The starting design was a 117-residue nanobody (VHH) directed at a STAS domain-containing protein from Planctomycetaceae. All structures and binding effects described here were predicted by computation, and none was measured in a laboratory.

Target sequence: MAPTKKPDILTQDGVTIVEFGPTFERISEDSIPAASEALIQAAGGENSKVVIDLSQTQFFGSSFIEALFRGWNKLKTRPDAAFVLCGLTDYCREVLEVTNLNRLWPTYPDRATAINALAKPT

Starting nanobody sequence: QVQLQESGGGLVQAGGSLRLSCAASGSNVSSNLMGWYRQAPGKQRELVAVIFRDIPVYADSVKGRFTISRDNAKNTVYLQMDSLRPEDTAVYYCNAVDLLDLRGNYWGQGTQVTVSS

The predicted pose of the binder on its target:
């Protein structure tokens, strides 16, 4: 059987990055199991600070929003937890604004900015 | 089209409890993102709690004191508010978002909650 394409989970500067690569240009129902597994794995991993990189994603629907909620729900109970998004296209940014989810999850223009914000002690 | 009707507001002493209800008509409550926001005079409207399907989310200021829940059979979302403080005084608004329709962001008329010291 061919392996299912999965988001990449990376670590940089004490921050976990979940990178949705080019195969996630449209996060369709077929992609949700892999997306959800990666978000849950990242939320339970070494670092309590997680960046969701959506810079190559043009579209997602309500099932992906549910996957984000479930990952965040697992993460938010940990000390110093942070759950942020970066690289949003205009469409994806509008979805977060219409749903008011941009009030729950900070967003950054790119991965580097998000990592810098989360790695600095304040 | 979705219509939202809040109820359960009122005057309560600090340390007391209230339960807000938001009845929705014209939508499937289980498929919507629903929640509660509040606005005190002279302040911006702020998130209190939201629920998407069975996953609740709370503002830090109300965690451990407020509980959001939903009853899909009644198309109703509840906010149980315990250990109320004077700073919880505000107009509380119900919100529903239909994720299938980007223009489906609906607000109720609001219900006043006043917490006296």
């Amino acid at each position: 059987m061919a392996p299912t394409k999965k988001p990449d989970i990376l670590t940089q500067d004490g921050v976990t990055i979940v990178e949705f690569g080019p195969t996630f240009e449209r996060i369709s129902e077929d992609s949700i199991p892999a997306a959800s597994e990666a978000l849950i794995q990242a939320a339970g991993g070494e670092n309590s600070k997680v960046v969701i990189d959506l810079s190559q994603t043009q579209f997602f629907g309500s099932s992906f929003i549910e996957a984000l909620f479930r990952g965040w729900n697992k993460l938010k109970t940990r000390p110093d937890a942070a759950f942020v998004l970066c690289g949003l296209t205009d469409y994806c940014r509008e979805v977060l604004e219409v749903t008011n989810l941009n009030r729950l999850w900070p967003t950054y223009p790119d991965r580097a900015t998000a990592i810098n914000a989360l790695a600095k002690p304040t | 089209q979705v219509q939202l009707q809040e109820s359960g507001g009122g005057l309560v002493q600090a340390g007391g409890s209230l339960r807000l209800s938001c009845a929705a008509s014209g939508s499937n409550v289980s498929s919507n993102l629903m929640g509660w926001y509040r606005q005190a005079p002279g302040k911006q409207r702020e998130l209190v709690a939201v629920i998407f399907r069975d996953i609740p989310v709370y503002a830090d200021s109300v965690k451990g004191r407020f509980t959001i829940s939903r009853d899909n059979a009644k198309n109703t979302v509840y906010l149980q508010m315990d250990s109320l403080r004077p700073e919880d005084t505000a107009v509380y608004y119900c919100n529903a978002v239909d994720l299938l329709d980007l223009r489906g962001n609906y607000w109720g008329q609001g219900t006043q909650v006043t917490v006296s010291s």

Residues are numbered sequentially along each chain, without an antibody numbering scheme. The nanobody sat against a largely helical surface, with CDR2 gathered around target F69. Binder F52, I55 and V57 all touched that ring, as did L33 of CDR1, while R53 and D54 formed salt bridges with target E66 and R70, respectively. In CDR3, V97 met target T99 and L99 met target S62. Framework residues Y37, R45 and L47 reached target N100, R103 and L104, respectively.

## Step 1: I55T

Binder I55, in CDR2, lay against target F69, R70 and N73. Following I55T, the target was predicted to be bound better, and the variant became the working design.

T55 stayed against F69 and hydrogen-bonded to target E66. Binder R53 gained hydrogen bonds to target S62 and S63, while D54 lost its salt bridge. Threonine offers a hydroxyl to an acidic neighbor while keeping a methyl group for a ring, but the gain may equally have come from the way the surrounding loop settled.

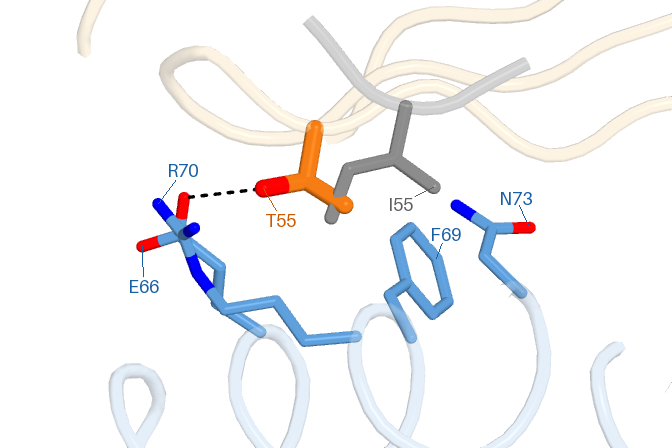
I55T beside target E66, F69, R70 and N73, with the old side chain in gray, the new one in orange and target residues in blue. Throughout, dashed lines are the polar contacts of just the one model drawn; the description keeps to bonds found in a majority of the models.

## Step 2: T55V/V97L

Binder T55 touched target E66 and F69, and V97 in CDR3 touched target T99. For predicted binding, T55V/V97L was severely detrimental, and it was discarded.

The variant could not be placed reliably on the target, so its contacts offered no explanation. Neither the lost hydroxyl nor the added bulk could be blamed individually.

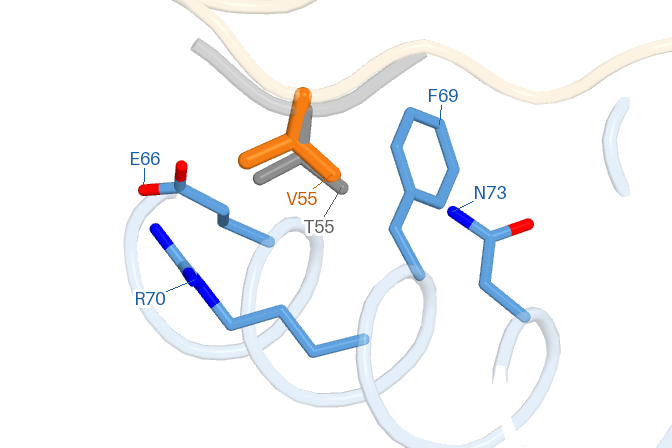
T55V near target E66, F69, R70 and N73, with the variant laid onto the earlier design's pose.

## Step 3: F52L

Binder F52, in CDR2, rested against target S62, E66 and F69. With F52L, affinity was expected to increase, and the substitution was carried forward.

L52 kept those partners and added target I65, although binder R53 lost touch with target S63. A branched aliphatic side chain probably fitted the hydrophobic surface of I65 and F69 better than a flat, rigid ring.

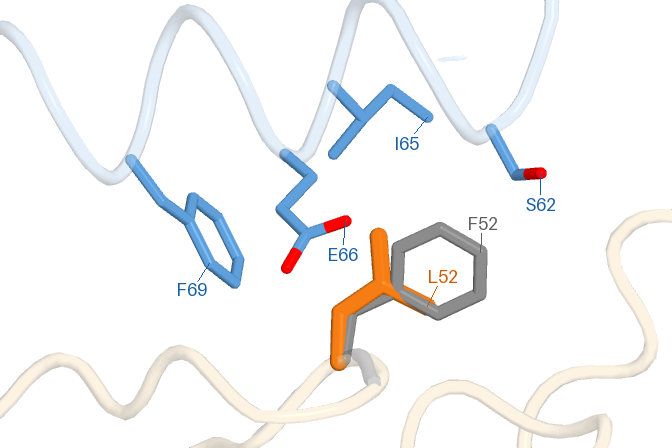
F52L among target S62, I65, E66 and F69.

## Step 4: L100D/G104K

Neither L100 nor G104, both in the binder's CDR3, made lasting contact with the target. The L100D/G104K pair strengthened the modelled interaction and joined the working design.

The new side chains also stayed off the target. Elsewhere, binder L102 gained contact with target F60 and G61, and framework Q44 hydrogen-bonded to target R103, while binder L33 left target F69 and T99. The effect was probably indirect, perhaps through the shape of CDR3, and could not be assigned to either substitution.

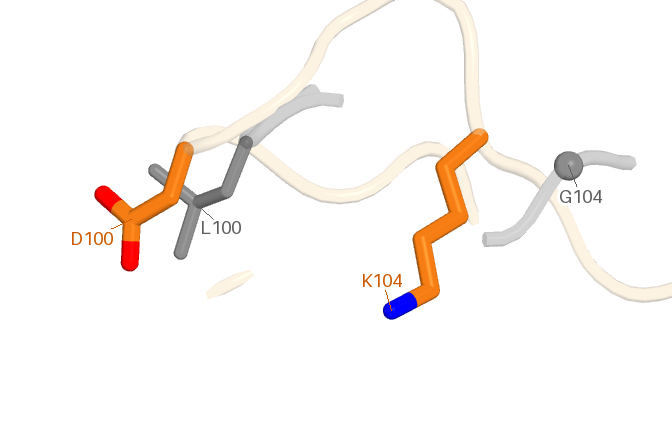
L100D/G104K, with no target residue close enough to be drawn.

## Step 5: P56S/L102F

Binder P56, in CDR2, hydrogen-bonded through its backbone to target N73, and L102 in CDR3 lay against target F60, G61, S62, I65 and V95. When assessed, P56S/L102F underperformed the working design in predicted binding and was dropped.

S56 preserved the backbone bond, but F102 no longer reached F60 or G61, and binder Q44 lost its hydrogen bond. The ring may have fitted less well than leucine, or removing proline may have loosened CDR2. This step could not separate the two.

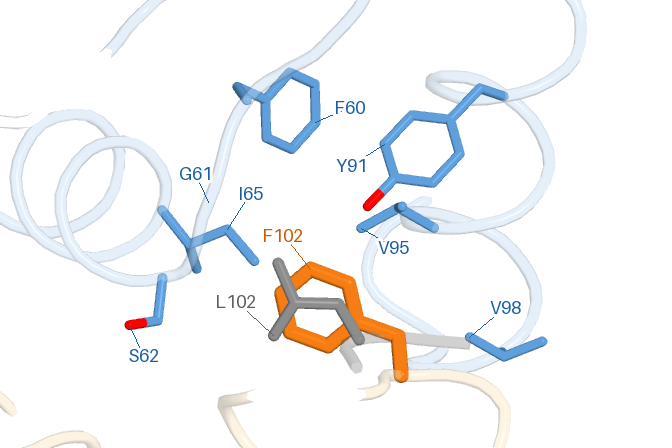
L102F with target F60, G61, S62, I65, Y91, V95 and V98.

## Step 6: V50D

Binder V50, in CDR2, touched target F69. Swapped into the working design, V50D sharply impaired predicted binding and was not kept.

D50 still lay against F69, so a similar contact concealed very different chemistry. The likely cost was stripping water from a carboxylate and placing it beside a nonpolar ring that could not compensate for its charge.

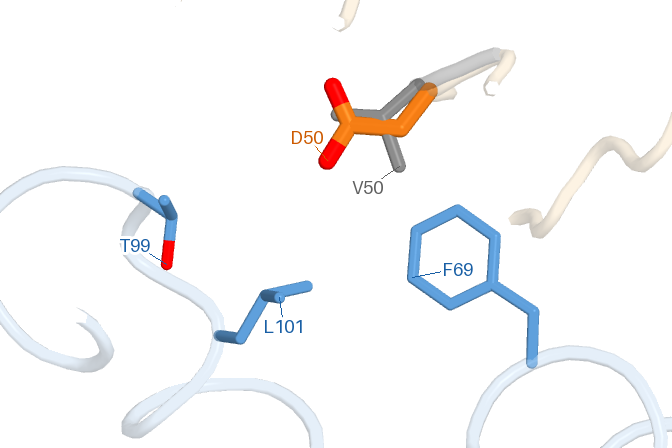
V50D near target F69, T99 and L101.

## Step 7: T55V/R103K

Binder T55 hydrogen-bonded to target E66 and touched F69. The binder's R103, in CDR3, lay against target Y91 and formed a salt bridge with E94. Following T55V/R103K, the target was predicted to be bound about as well as before, and the working design stood.

V55 lost the hydrogen bond but touched target E66, F69 and R70, while K103 had no lasting partner. Neither polar interaction appeared essential here, although added nonpolar contact, such as binder L33 against target F69, may have offset their loss.

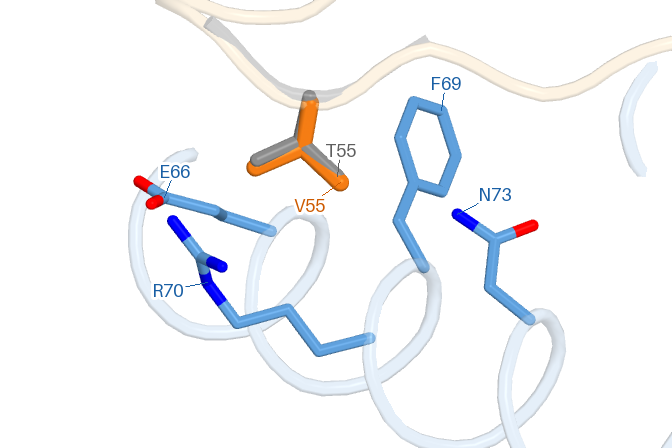
T55V beside target E66, F69, R70 and N73.

## Step 8: V57M

Binder V57, in CDR2, contacted target F69 and W72. For computed binding, V57M was detrimental, and valine was retained.

M57 kept both partners and reached on to target L104 and W105, while binder L52 lost target S62. The longer reach thus brought no predicted benefit, possibly because methionine was costly to hold still or nudged CDR2 from its seat.

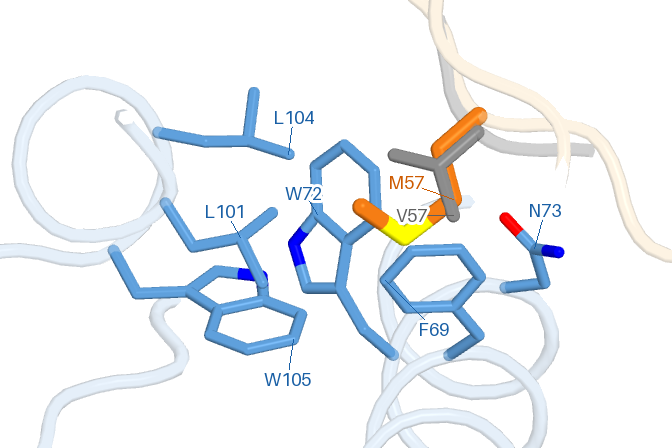
V57M among target F69, W72, N73, L101, L104 and W105.

## Step 9: R103K

Binder R103, which touched target Y91 and paired with E94, was next replaced alone. With R103K, affinity was expected to stay about level, and the substitution was not adopted.

Lysine kept the positive charge but again made no sustained contact. Binder Y37 gained a hydrogen bond to target N100, and L33 returned to target F69 and T99. The salt bridge probably contributed little net binding, or these adjustments made up for it.

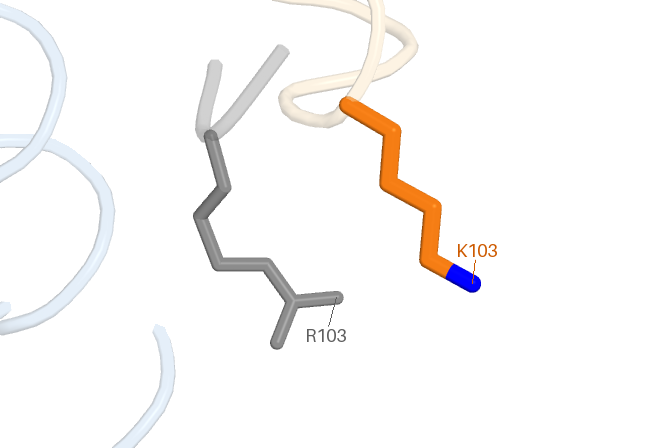
R103K, with the old binder laid onto the new pose and no target residue close enough to be drawn.

## Step 10: D54E

Binder D54, in CDR2, only grazed target E66. D54E left the modelled interaction essentially unchanged, so aspartate stayed.

E54 was just as marginal a neighbor of E66. Lengthening the side chain while keeping its charge apparently found no new partner.

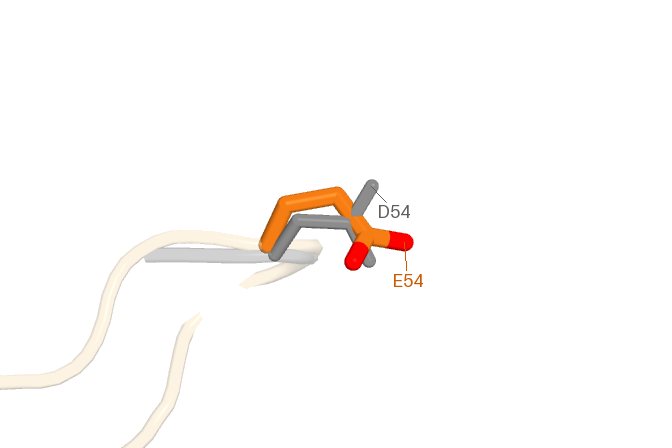
D54E, with no target residue close enough to be drawn.

## Step 11: V29A/M34L

Binder V29 and M34, both in CDR1, had no persistent target contact. On assessment, V29A/M34L performed like the working design in predicted binding and was set aside.

Neither new residue engaged the target. Binder N32 gained a hydrogen bond to target S62, while L52 lost contact with that serine and L102 with target F60. These shifts may have roughly cancelled.

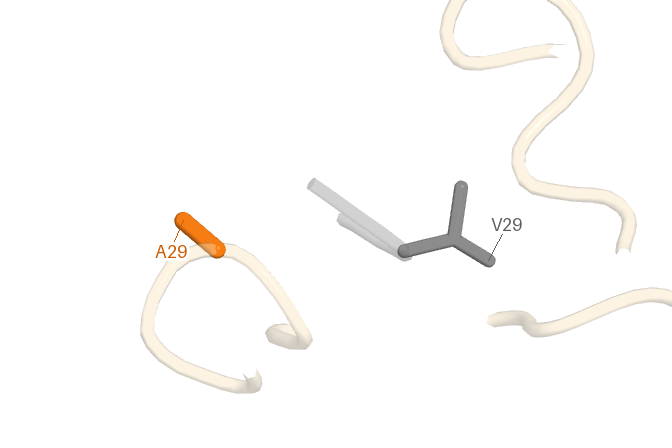
V29A, with the old binder laid onto the new pose and no target residue close enough to be drawn.

## Step 12: V97L

Binder V97, in CDR3, rested on target T99. Swapped in alone, V97L did not appreciably alter predicted binding, and the working design kept valine.

L97 touched target V98 instead. Binder L33 and Y37 met T99, while L102 drew away from target F60, G61 and S62. Like T55V in step 7, leucine was tolerated here, so the loss in step 2 may have depended on their combination or on the earlier background.

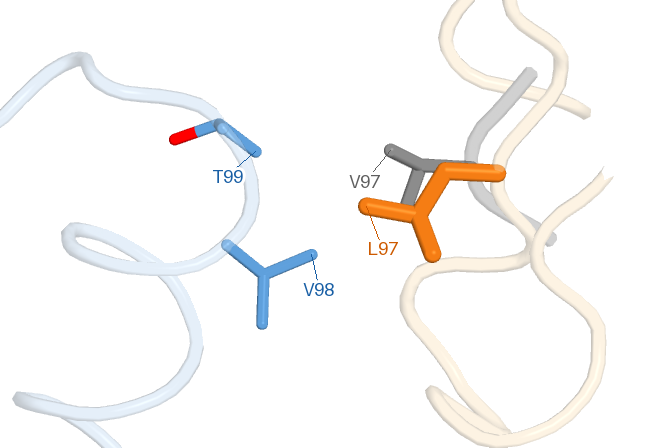
V97L beside target V98 and T99.

## Step 13: T55I

Binder T55, hydrogen-bonded to target E66 and touching F69, was returned to its original isoleucine. Following T55I, the target was predicted to be bound about equally well, and threonine remained.

I55 touched target E66, F69 and R70 without the hydrogen bond. The advantage of threonine in step 1 therefore seemed to depend on context. After the changes at binder positions 52, 100 and 104, either branched side chain served.

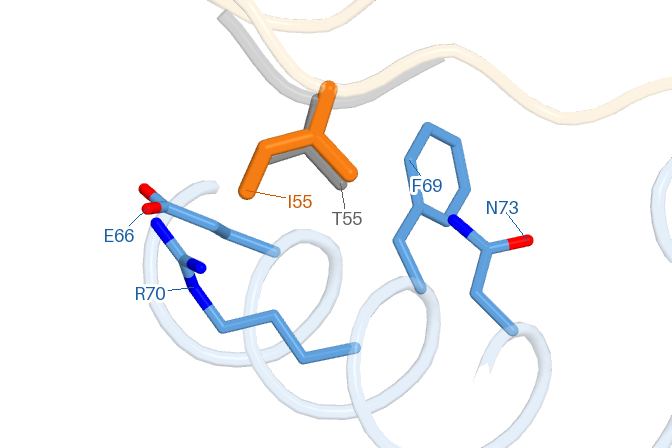
T55I beside target E66, F69, R70 and N73.

## Step 14: V29A

Binder V29, which had no regular partner on the target, was substituted by itself. For predicted binding, V29A was neutral, and it was not carried forward.

A29 also stayed clear, and the surrounding contacts shifted as in step 11, including the bond from binder N32 to target S62. This suggested that M34L had added little to that pair.

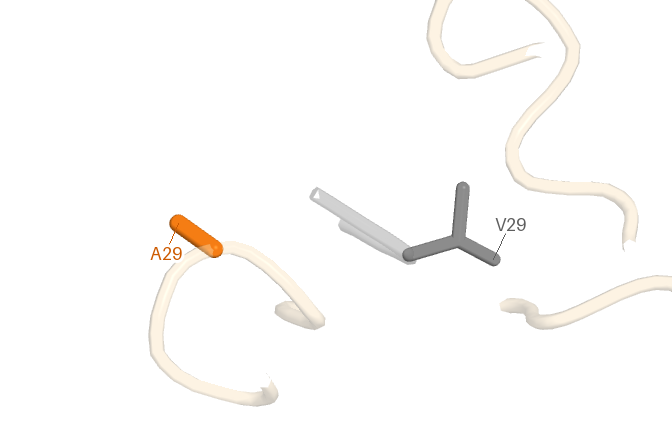
V29A, with the old binder laid onto the new pose and no target residue near enough to appear.

## Step 15: L99S

Binder L99, in CDR3, touched target S62. With L99S, affinity was expected to hold roughly steady, and the working design was unchanged.

The shorter serine lost that contact, and binder R53 lost its hydrogen bond to S62, while L33 regained target F69 and T99. A leucine meeting only a small polar residue had probably buried little hydrophobic surface.

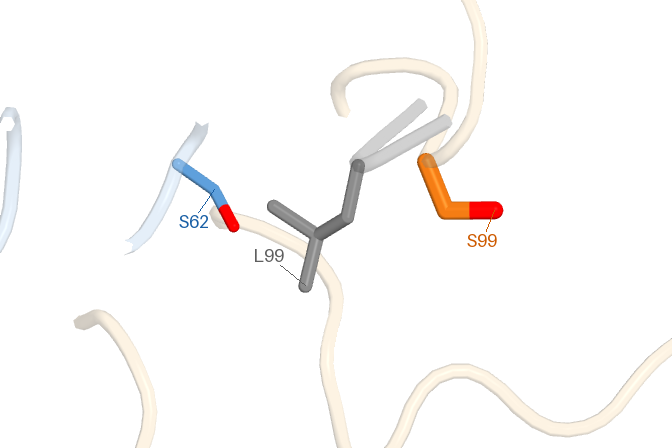
L99S near target S62.

## Step 16: L52H

Binder L52 sat among target S62, I65, E66 and F69. L52H greatly weakened the modelled interaction and was rejected.

H52 touched only E66 and F69, and binder R53 and Q44 lost their hydrogen bonds to target S62 and R103, respectively. Like the original phenylalanine, histidine presented a flat ring that missed I65, and its polar nitrogens probably suited this hydrophobic spot poorly.

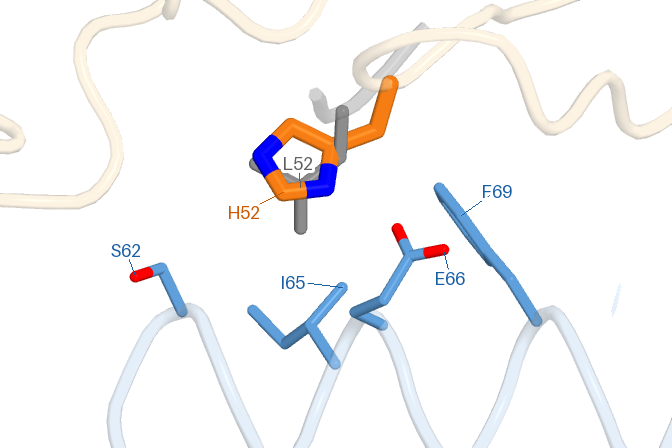
L52H among target S62, I65, E66 and F69.

## The final design and what the predictions favored

The best design overall carried F52L/I55T/L100D/G104K. It was predicted to bind far better than the starting nanobody, with a confidently modelled interface.

Final nanobody sequence: QVQLQESGGGLVQAGGSLRLSCAASGSNVSSNLMGWYRQAPGKQRELVAVILRDTPVYADSVKGRFTISRDNAKNTVYLQMDSLRPEDTAVYYCNAVDLDDLRKNYWGQGTQVTVSS

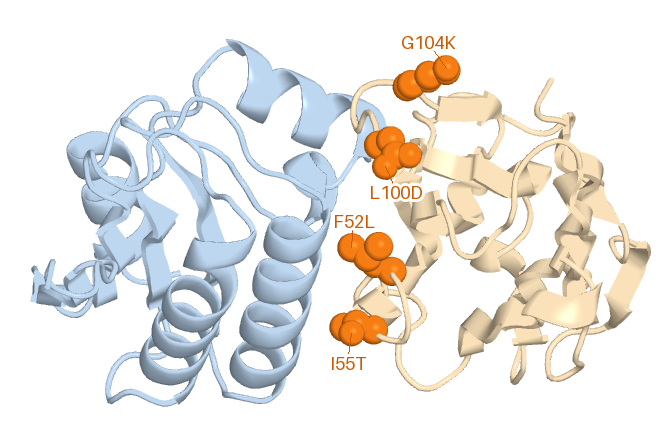
The whole final complex, with the target in pale blue, the binder in pale orange and side chains that differ from the start as orange spheres.

The predictions favored compact, aliphatic side chains around target I65, F69 and W72: valine at binder positions 50 and 57, and leucine at 52. Position 55 accepted threonine, valine or isoleucine in the later background. Binder R53 supplied polar contacts to target S62 and E66, and the P56 backbone bonded to target N73, though neither contribution was isolated.

In CDR3, L102 covered the patch from target F60 to V95, and the predictions favored keeping it together with P56. Aspartate at binder position 100 and lysine at 104 were favored as a pair, despite lying off the interface. Framework Y37 and Q44 added hydrogen bonds to the target's T99 backbone and R103. Binder positions 29, 34, 54, 97, 99 and 103 tolerated the replacements tried in the later background.

The clearest features to avoid, according to the predictions, were a negative charge at binder position 50, a ring at 52, especially a polar one, and a long side chain such as methionine at 57.